Substitutions in a nanobody directed at an XRE family transcriptional regulator

The target was an XRE family transcriptional regulator, or one domain of it.

Target sequence: MNKNKLVSKMKWFGDRNEDLAEAIGISPQRFSAKLNGTGGAEFTMSEIRAIKIRYNLTAEEVDEIFFCE
Sequence of the starting nanobody: QVQLVETGGGLVQAGGSLRLSCAASGSVSRIYNMGWFRQAPGKEREFVATIRWSNDRTYYADSVKGRFTISRDNGKNMVYLQMHSLKPEDTAIYYCAALLPLPTNPDIHETYWGQGTQVTVSS

A model of the two together, with the target as the first chain:
Amino acid sequence: MNKNKLVSKMKWFGDRNEDLAEAIGISPQRFSAKLNGTGGAEFTMSEIRAIKIRYNLTAEEVDEIFFCE
Amino acid sequence: QVQLVETGGGLVQAGGSLRLSCAASGSVSRIYNMGWFRQAPGKEREFVATIRWSNDRTYYADSVKGRFTISRDNGKNMVYLQMHSLKPEDTAIYYCAALLPLPTNPDIHETYWGQGTQVTVSS
């Protein structure tokens, strides 16, 4: 997962960690762990879909954010 | 739906300052954010700064925080990027951008782009 690309989308849409965490149905602490890869934490497929819908991500953007690096 | 026109790009020496301007026209009443992205040669376009239209809250990329300031002209659909302490790595095409809801589905927001203005920072 490319943290910088996700954080840039969040900033462009005006979301803080707690805003996106709420939108995808997880705690801010759980979101931070997934964002930073703490303990191997990763976003689930359902969470990735929710982010895709919220930001209207293209297939290329989904690949670049979540499936590259 | 909106037209975005950037001005203010140019050549400046490292450590210098530059101010970019962007004018929005068209369906401007529905603007959610305006801001700036940039694209250096051979690199992907990256987020620089944005200002939320409703409350003037600003957000910056970490690479520019403390050096760049985004602002808007109240009552005019203008946004400005004041750049200080410019570095050669700031060299890029700078794009004005606006985030608006789609007319057919207001839950979906799309980004509209300007044509870009070149900023070149010489060492």
């Amino acid at each position: 997962m490319n943290k910088n690309k996700l954080v840039s989308k969040m900033k462009w849409f005006g979301d803080r960690n707690e805003d996106l965490a709420e939108a995808i149905g997880i705690s801010p602490q759980r979101f931070s762990a997934k964002l930073n890869g703490t303990g191997g934490a990763e976003f689930t497929m359902s969470e990735i879909r929710a982010i895709k819908i919220r930001y209207n991500l293209t297939a290329e953007e989904v690949d670049e954010i979540f499936f590259c690096e | 739906q909106v037209q975005l026109v950037e001005t203010g790009g140019g050549l400046v020496q490292a450590g210098g300052s530059l101010r970019l301007s962007c004018a929005a026209s068209g369906s401007v009443s529905r603007i959610y954010n305006m801001g700036w992205f940039r694209q250096a040669p051979g690199k992907e376009r990256e987020f620089v700064a944005t200002i939320r239209w409703s409350n003037d809250r600003t957000y910056y990329a970490d690479s520019v925080k403390g050096r760049f300031t985004i602002s808007r002209d109240n009552g005019k659909n203008m946004v400005y990027l004041q750049m200080h302490s410019l570095k050669p790595e700031d060299t890029a095409i700078y794009y004005c951008a606006a985030l608006l809801p789609l007319p057919t589905n207001p839950d979906i927001h799309e980004t509209y782009w300007g044509q870009g203005t070149q900023v070149t920072v010489s060492s």

The structures and outcomes reported here were all computed, with predicted complexes scored at the binding interface, and nothing was measured. Numbering is sequential along each chain.

1. The first design carried leucine 99 to valine in CDR3, the third binding loop. In the starting nanobody, which was the first current lead, Leu99 packed against Trp12 and Phe13 of the target. Relative to that lead, the substitution was predicted to weaken the association with the target by a large margin. The variant's pose was too uncertain for new contacts to be read. Valine is also nonpolar but smaller, so it may have covered the two aromatic residues less well. The starting nanobody remained the lead.

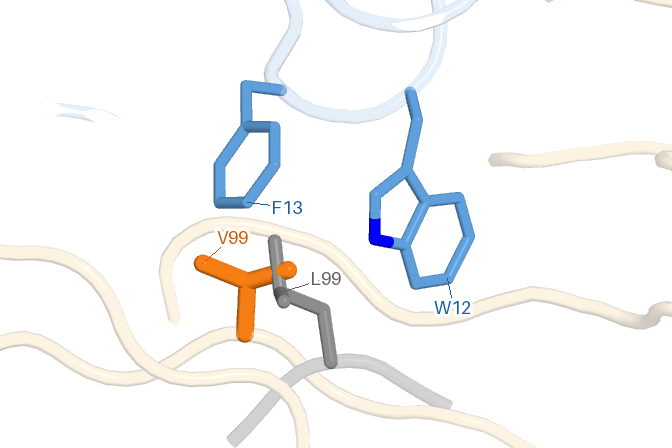
Close-up of leucine 99 to valine, with the old side chain in gray, the new one in orange and target residues Trp12 and Phe13 in blue. Only one of the repeated predictions is pictured each time, with dashes for its possible hydrogen bonds; only those that persist from model to model count as bonds in the text.

2. This design combined alanine 97 to histidine with isoleucine 108 to threonine, both in CDR3. Ala97 had packed on the target's Trp12, and Ile108 on its Asn56. Relative to the current lead, the pair seemed, in the predictions, to disfavor complex formation strongly. Neither new residue could be placed reliably. Both substitutions introduced more polar side chains, which may have suited these contacts poorly, but the effect could not be divided between them. The lead was unchanged.

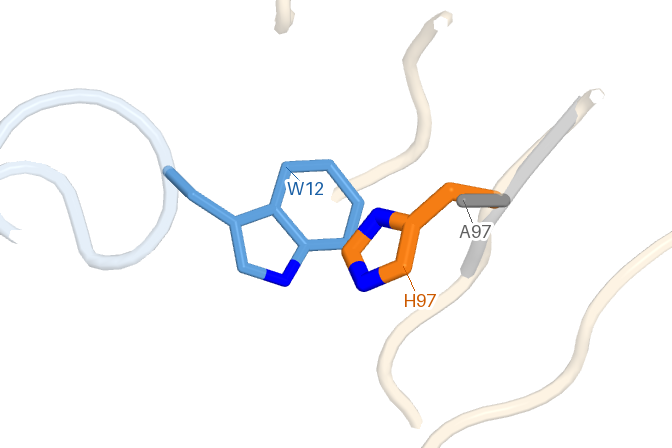
Close-up of alanine 97 to histidine, laid onto the earlier design's pose, with target residue Trp12.

3. Alanine 97 to glycine was made alone, at the same CDR3 position facing the target's Trp12. For binding to the target, it was predicted to be detrimental. Gly97 kept only a marginal contact with Trp12, and the hydrogen bond from the binder's Tyr59 side chain to the backbone of target Gly14 disappeared. The likely reason is the loss of alanine's methyl group, the only side-chain surface available there. The lead was retained.

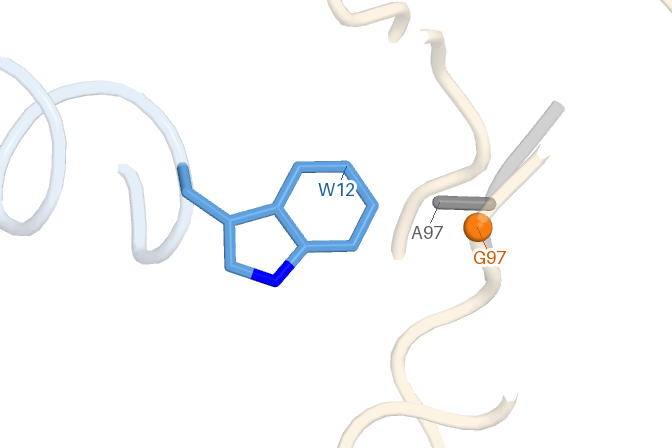
Close-up of alanine 97 to glycine, with target residue Trp12.

4. Tyrosine 32 to valine, in CDR1, was joined with isoleucine 108 to histidine, in CDR3. Tyr32 had made only a slight contact with the target's Phe13, while Ile108 packed on Asn56. The double variant was predicted to bind the target less strongly than the current lead. Val32 made no lasting contact, and His108 packed on the target's Ile53 instead of Asn56. The binder's Tyr59 also lost its packing on Lys11 and its hydrogen bond to the backbone of Gly14. These losses may have contributed, but neither substitution could be singled out. The lead stayed in place.

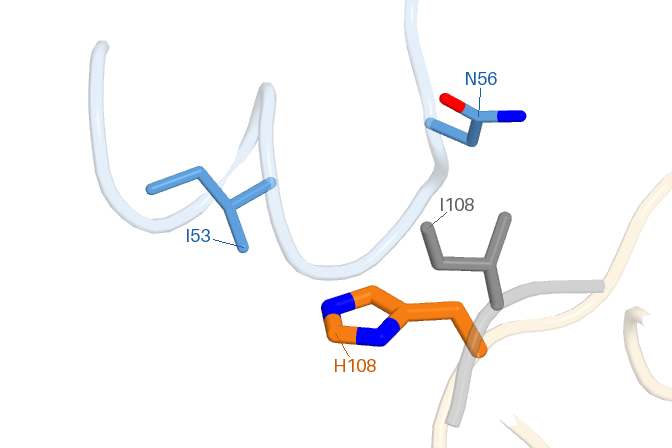
Close-up of isoleucine 108 to histidine, with target residues Ile53 and Asn56.

5. Alanine 97 to aspartate again replaced the small CDR3 residue that packed on the target's Trp12. Relative to the current lead, it was predicted to weaken the association with the target greatly. No reliable position emerged for Asp97. A charged group probably fitted poorly where a small nonpolar one had rested against an aromatic ring. The lead did not change.

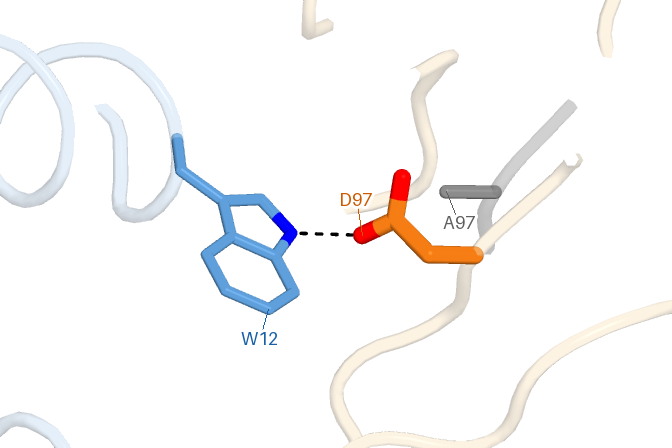
Close-up of alanine 97 to aspartate, with target residue Trp12.

6. Tyrosine 59 to lysine, in CDR2, was paired with threonine 111 to aspartate, in CDR3. Tyr59 had packed on the target's Lys11 and Gly14 and hydrogen-bonded to the backbone of Gly14. Thr111 had packed on Trp12 and hydrogen-bonded to it. Relative to the current lead, the pair seemed, by prediction, to disfavor complex formation with the target. Lys59 made only light contact with Lys11 and Arg16. Asp111 kept the hydrogen bond to Trp12 but not the packing, and the binder's His109 newly packed on Phe13. Placing lysine beside two basic target residues may have been unfavorable, though the share due to Asp111 is unknown. The lead was kept.

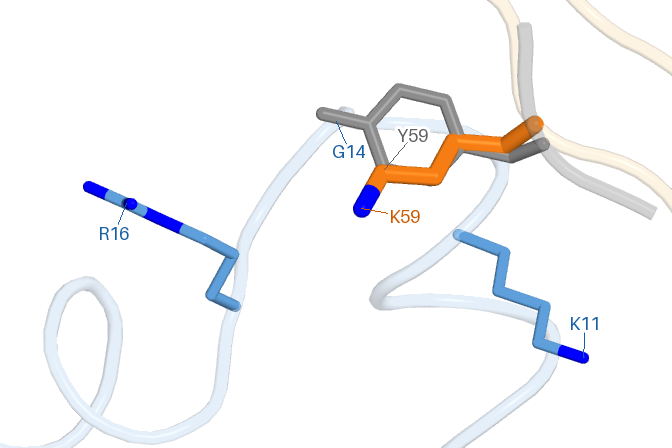
Close-up of tyrosine 59 to lysine, with target residues Lys11, Gly14 and Arg16.

7. Glycine 35 to valine, in CDR1, was combined with isoleucine 108 to glutamate, in CDR3. Gly35 had lightly touched the target's Trp12, and Ile108 had packed on Asn56. For binding to the target, the combination was predicted to be highly detrimental. Neither replacement settled into a trustworthy position. Added bulk at 35 or a charge at 108 could each have been responsible, and the design did not separate them. The lead stood.

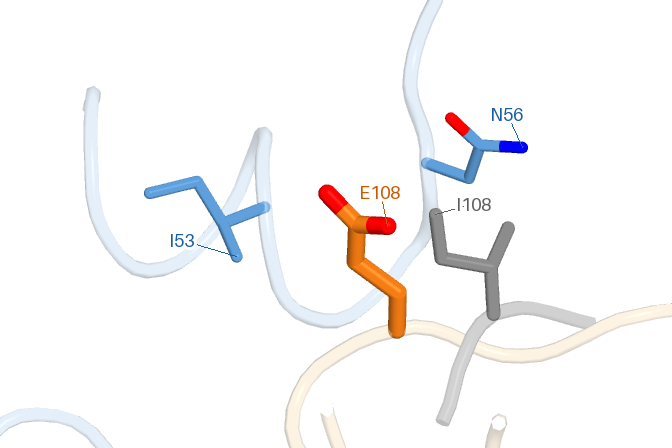
Close-up of isoleucine 108 to glutamate, with target residues Ile53 and Asn56.

8. Alanine 98 to phenylalanine and isoleucine 108 to asparagine were introduced together in CDR3. Ala98 had been at the edge of contact with the target's Trp12, and Ile108 had packed on Asn56. The double variant was predicted to bind the target much less strongly than the current lead. The modelled arrangement was again too uncertain to yield contacts. The much larger side chain at 98 may have been hard to accommodate, but the polar change at 108 could equally have mattered. The lead was not replaced.

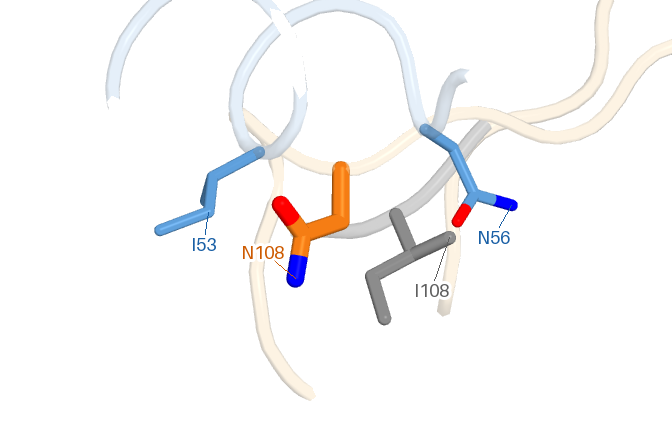
Close-up of isoleucine 108 to asparagine, with target residues Ile53 and Asn56.

9. Threonine 50 to serine, in CDR2, was combined with alanine 97 to valine, in CDR3. Both original residues had packed on the target's Trp12. Relative to the current lead, the pair was predicted to weaken the association with the target by a wide margin. Yet Ser50 and Val97 both still packed on Trp12, and Ser50 gained a hydrogen bond to the backbone of Lys11. The contacts therefore do not explain the result, nor do they show which substitution caused it. The lead was unaltered.

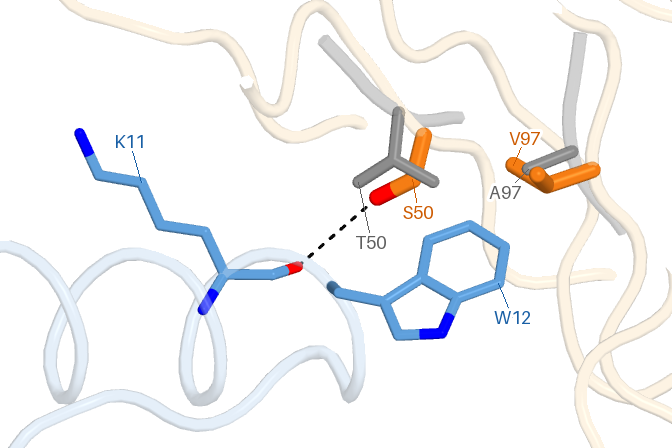
Close-up of threonine 50 to serine and alanine 97 to valine, with target residues Lys11 and Trp12.

10. Arginine 57 to aspartate and tyrosine 59 to glutamate were made together in CDR2. Arg57 had sat near the target's Arg16, a like charge. Tyr59 had packed on Lys11 and Gly14, with a hydrogen bond to the backbone of Gly14. Relative to the current lead, the pair seemed, in the predictions, to favor complex formation with the target. Glu59 packed on Lys11, while Asp57 made no steady contact. The hydrogen bond from the binder's Arg52 to the backbone of Phe13 was lost. Exchanging positive or neutral side chains for negative ones near a basic patch probably helped, without showing which mattered more. Both substitutions were carried forward in the new lead.

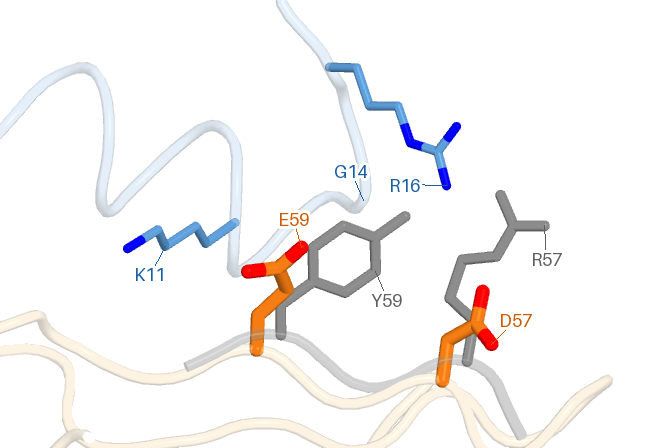
Close-up of tyrosine 59 to glutamate and arginine 57 to aspartate, with target residues Lys11, Gly14 and Arg16.

11. Asparagine 33 to methionine, in CDR1, was added to that lead. Asn33 had packed on the target's Trp12 and hydrogen-bonded to its backbone. For binding to the target, the substitution was predicted to be beneficial. Met33 gave up the hydrogen bond but packed on both Trp12 and Gly14, and the binder's Arg52 gained a hydrogen bond to the backbone of Gly14. The larger nonpolar side chain probably suited the aromatic surface better. Met33 joined Asp57 and Glu59 in the new lead.

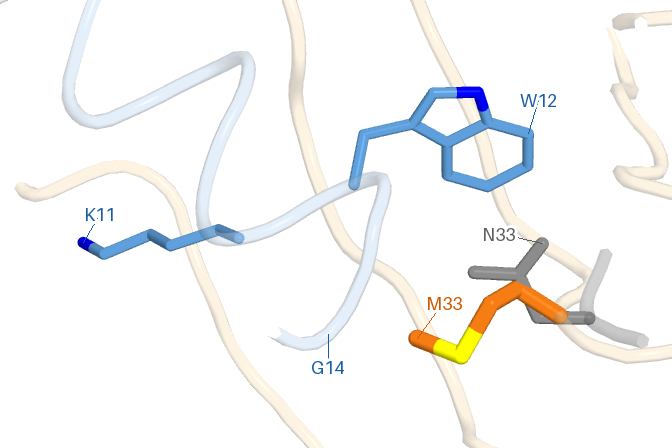
Close-up of asparagine 33 to methionine, with target residues Lys11, Trp12 and Gly14.

12. Glutamate 59 to arginine, in CDR2, was paired with threonine 111 to serine, in CDR3. Glu59 had packed on the target's Lys11, and Thr111 had packed on and hydrogen-bonded to Trp12. The double variant was predicted to bind the target far less strongly than the current lead. Its contacts could not be assigned with any assurance. Arginine would have restored positive charge near Lys11, a plausible cause, but the contribution of Ser111 was not isolated. The lead was maintained.

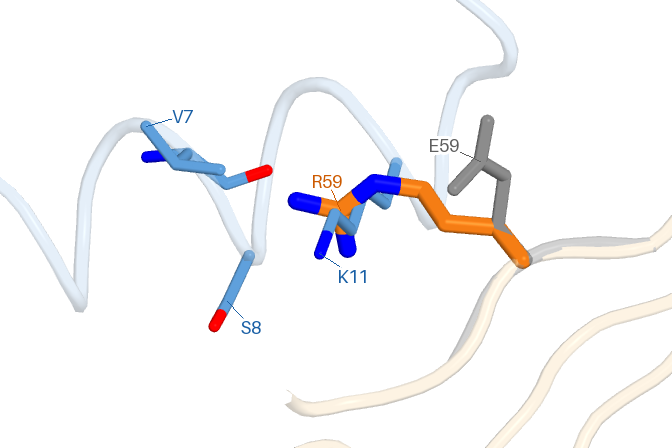
Close-up of glutamate 59 to arginine, laid onto the earlier design's pose, with target residues Val7, Ser8 and Lys11.

13. Methionine 34 to valine, in CDR1, was combined with leucine 99 to glutamate, in CDR3. Met34 had grazed the target's Trp12, while Leu99 packed on Trp12 and Phe13. Relative to the current lead, the pair was predicted to weaken the association with the target severely. The complex was not modelled with enough certainty to describe either new contact. A charge in place of leucine beside two aromatic residues is a likely reason, although this design alone did not exclude a role for Val34. The lead was left as it was.

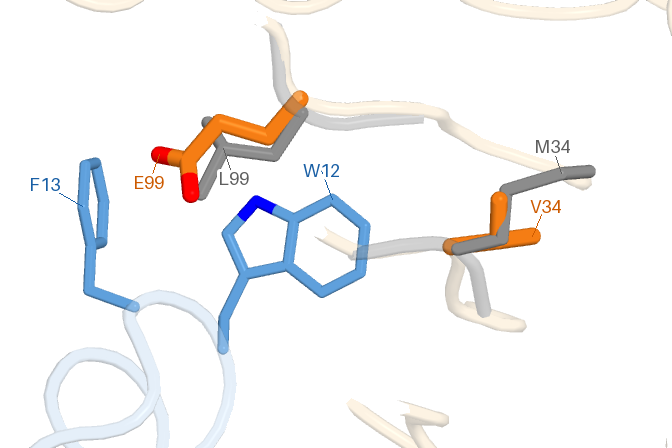
Close-up of leucine 99 to glutamate and methionine 34 to valine, laid onto the earlier design's pose, with target residues Trp12 and Phe13.

14. Leucine 99 to alanine was made alone, at the CDR3 position that packed on the target's Trp12 and Phe13. Relative to the current lead, it seemed, by prediction, to disfavor complex formation strongly. Ala99 still reached both aromatic residues, and the binder's His109 newly packed on Phe13. Contact was therefore kept in kind, but the smaller side chain probably covered less nonpolar surface. The lead was not updated.

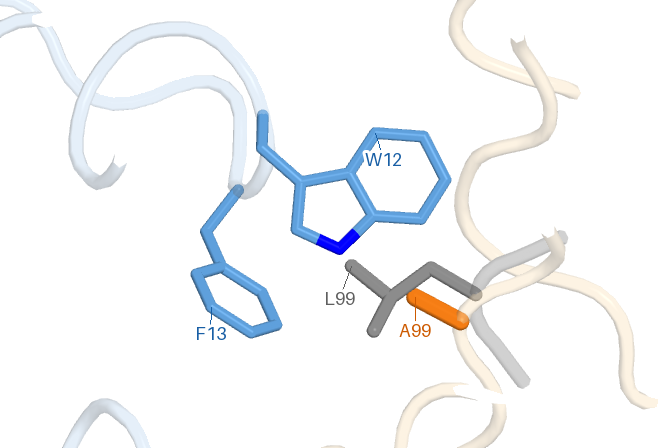
Close-up of leucine 99 to alanine, with target residues Trp12 and Phe13.

15. Arginine 52 to tyrosine changed a CDR2 residue whose side chain had hydrogen-bonded to the backbone of the target's Gly14. For binding to the target, the substitution was predicted to be strongly detrimental. Tyr52 had no dependable placement. Loss of arginine's hydrogen bond may account for the result, but the uncertain model could not confirm it. Arg52 was kept in the lead.

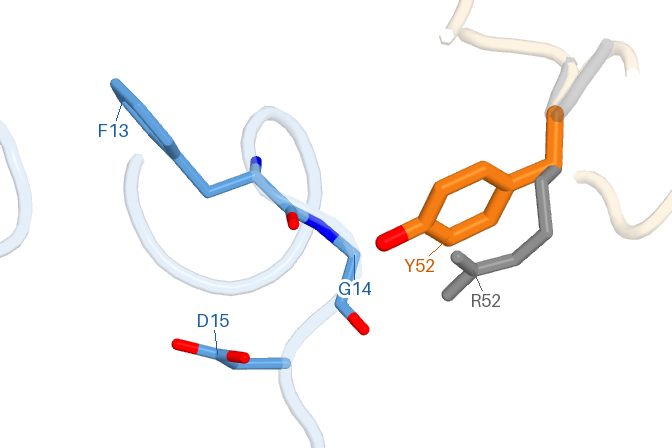
Close-up of arginine 52 to tyrosine, laid onto the earlier design's pose, with target residues Phe13, Gly14 and Asp15.

16. Methionine 34 to valine was made alone in CDR1, where Met34 had only a fringe contact with the target's Trp12. The variant was predicted to bind the target about as strongly as the current lead. Val34 had the same slight contact, consistent with one nonpolar residue replacing another at the margin. This also pointed to glutamate 99 as the main cause of the earlier paired loss. The lead retained Met34.

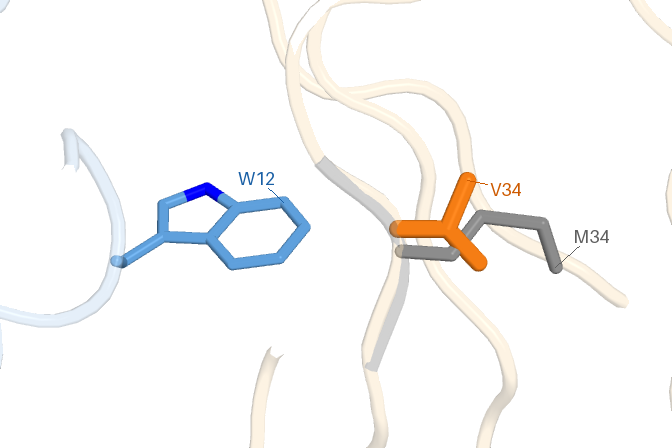
Close-up of methionine 34 to valine, with target residue Trp12.

17. Glutamate 59 to phenylalanine returned to the CDR2 position that packed on the target's Lys11. Relative to the current lead, it was predicted to strengthen the association with the target. Phe59 packed on Lys11, Gly14 and Arg16. Elsewhere in the binder, Met33 gained packing on Phe13 and Asp57 formed a salt bridge with Arg16, while Arg52 came near Arg16, a like charge. The broad aromatic side chain probably offered more packing surface than glutamate. Phe59 replaced Glu59 in the lead.

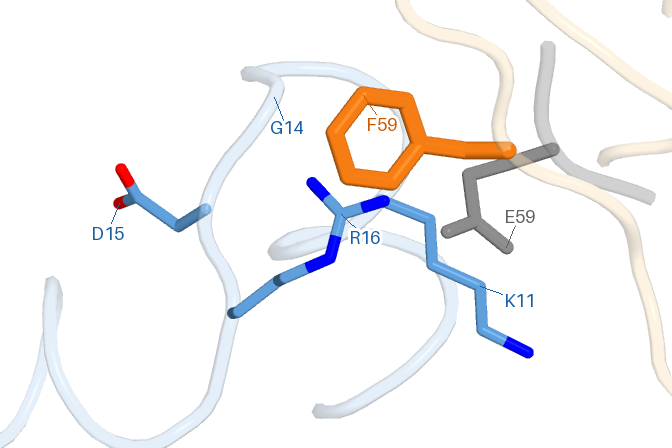
Close-up of glutamate 59 to phenylalanine, with target residues Lys11, Gly14, Asp15 and Arg16.

The overall best design was this last one, which differed from the starting nanobody by methionine 33, aspartate 57 and phenylalanine 59. It was predicted to bind far more strongly than the start.

Final nanobody sequence: QVQLVETGGGLVQAGGSLRLSCAASGSVSRIYMMGWFRQAPGKEREFVATIRWSNDDTFYADSVKGRFTISRDNGKNMVYLQMHSLKPEDTAIYYCAALLPLPTNPDIHETYWGQGTQVTVSS

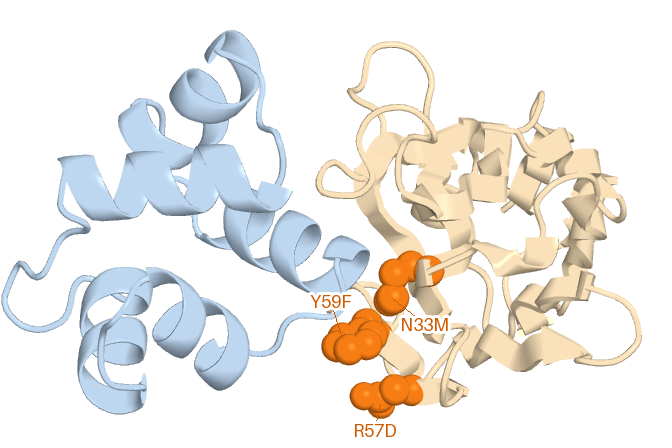
The whole final complex, with the target in pale blue, the binder in pale orange and the side chains that differ from the start as orange spheres.

What this target wants from a binder

The predictions favor a nonpolar center around the target's Trp12 and Phe13, bordered by charges that complement its basic residues. At binder position 99, leucine was favored: valine and alanine were each much worse alone, and glutamate failed in a pair. Position 97 favored alanine. Glycine and aspartate lost ground alone, and histidine and valine did so in pairs. Methionine was favored over asparagine at 33, while 34 tolerated either methionine or valine.

Near Lys11 and Arg16, phenylalanine was favored over glutamate at 59. Lysine and arginine there appeared only in losing pairs, so avoiding positive charge is a reasonable but unproven rule. Aspartate at 57 arrived together with glutamate 59, so its own benefit is unproven, though it ended in a salt bridge with Arg16. Arginine 52 is best kept, since tyrosine was much worse.

Isoleucine 108 and threonine 111 are prudent to keep, but their replacements were tried only in combinations. Phe37 and Phe47, which packed on Trp12, and Glu44 and Asp62, which formed salt bridges with Lys5 and Lys11, were never varied. Their importance is inferred from contacts alone.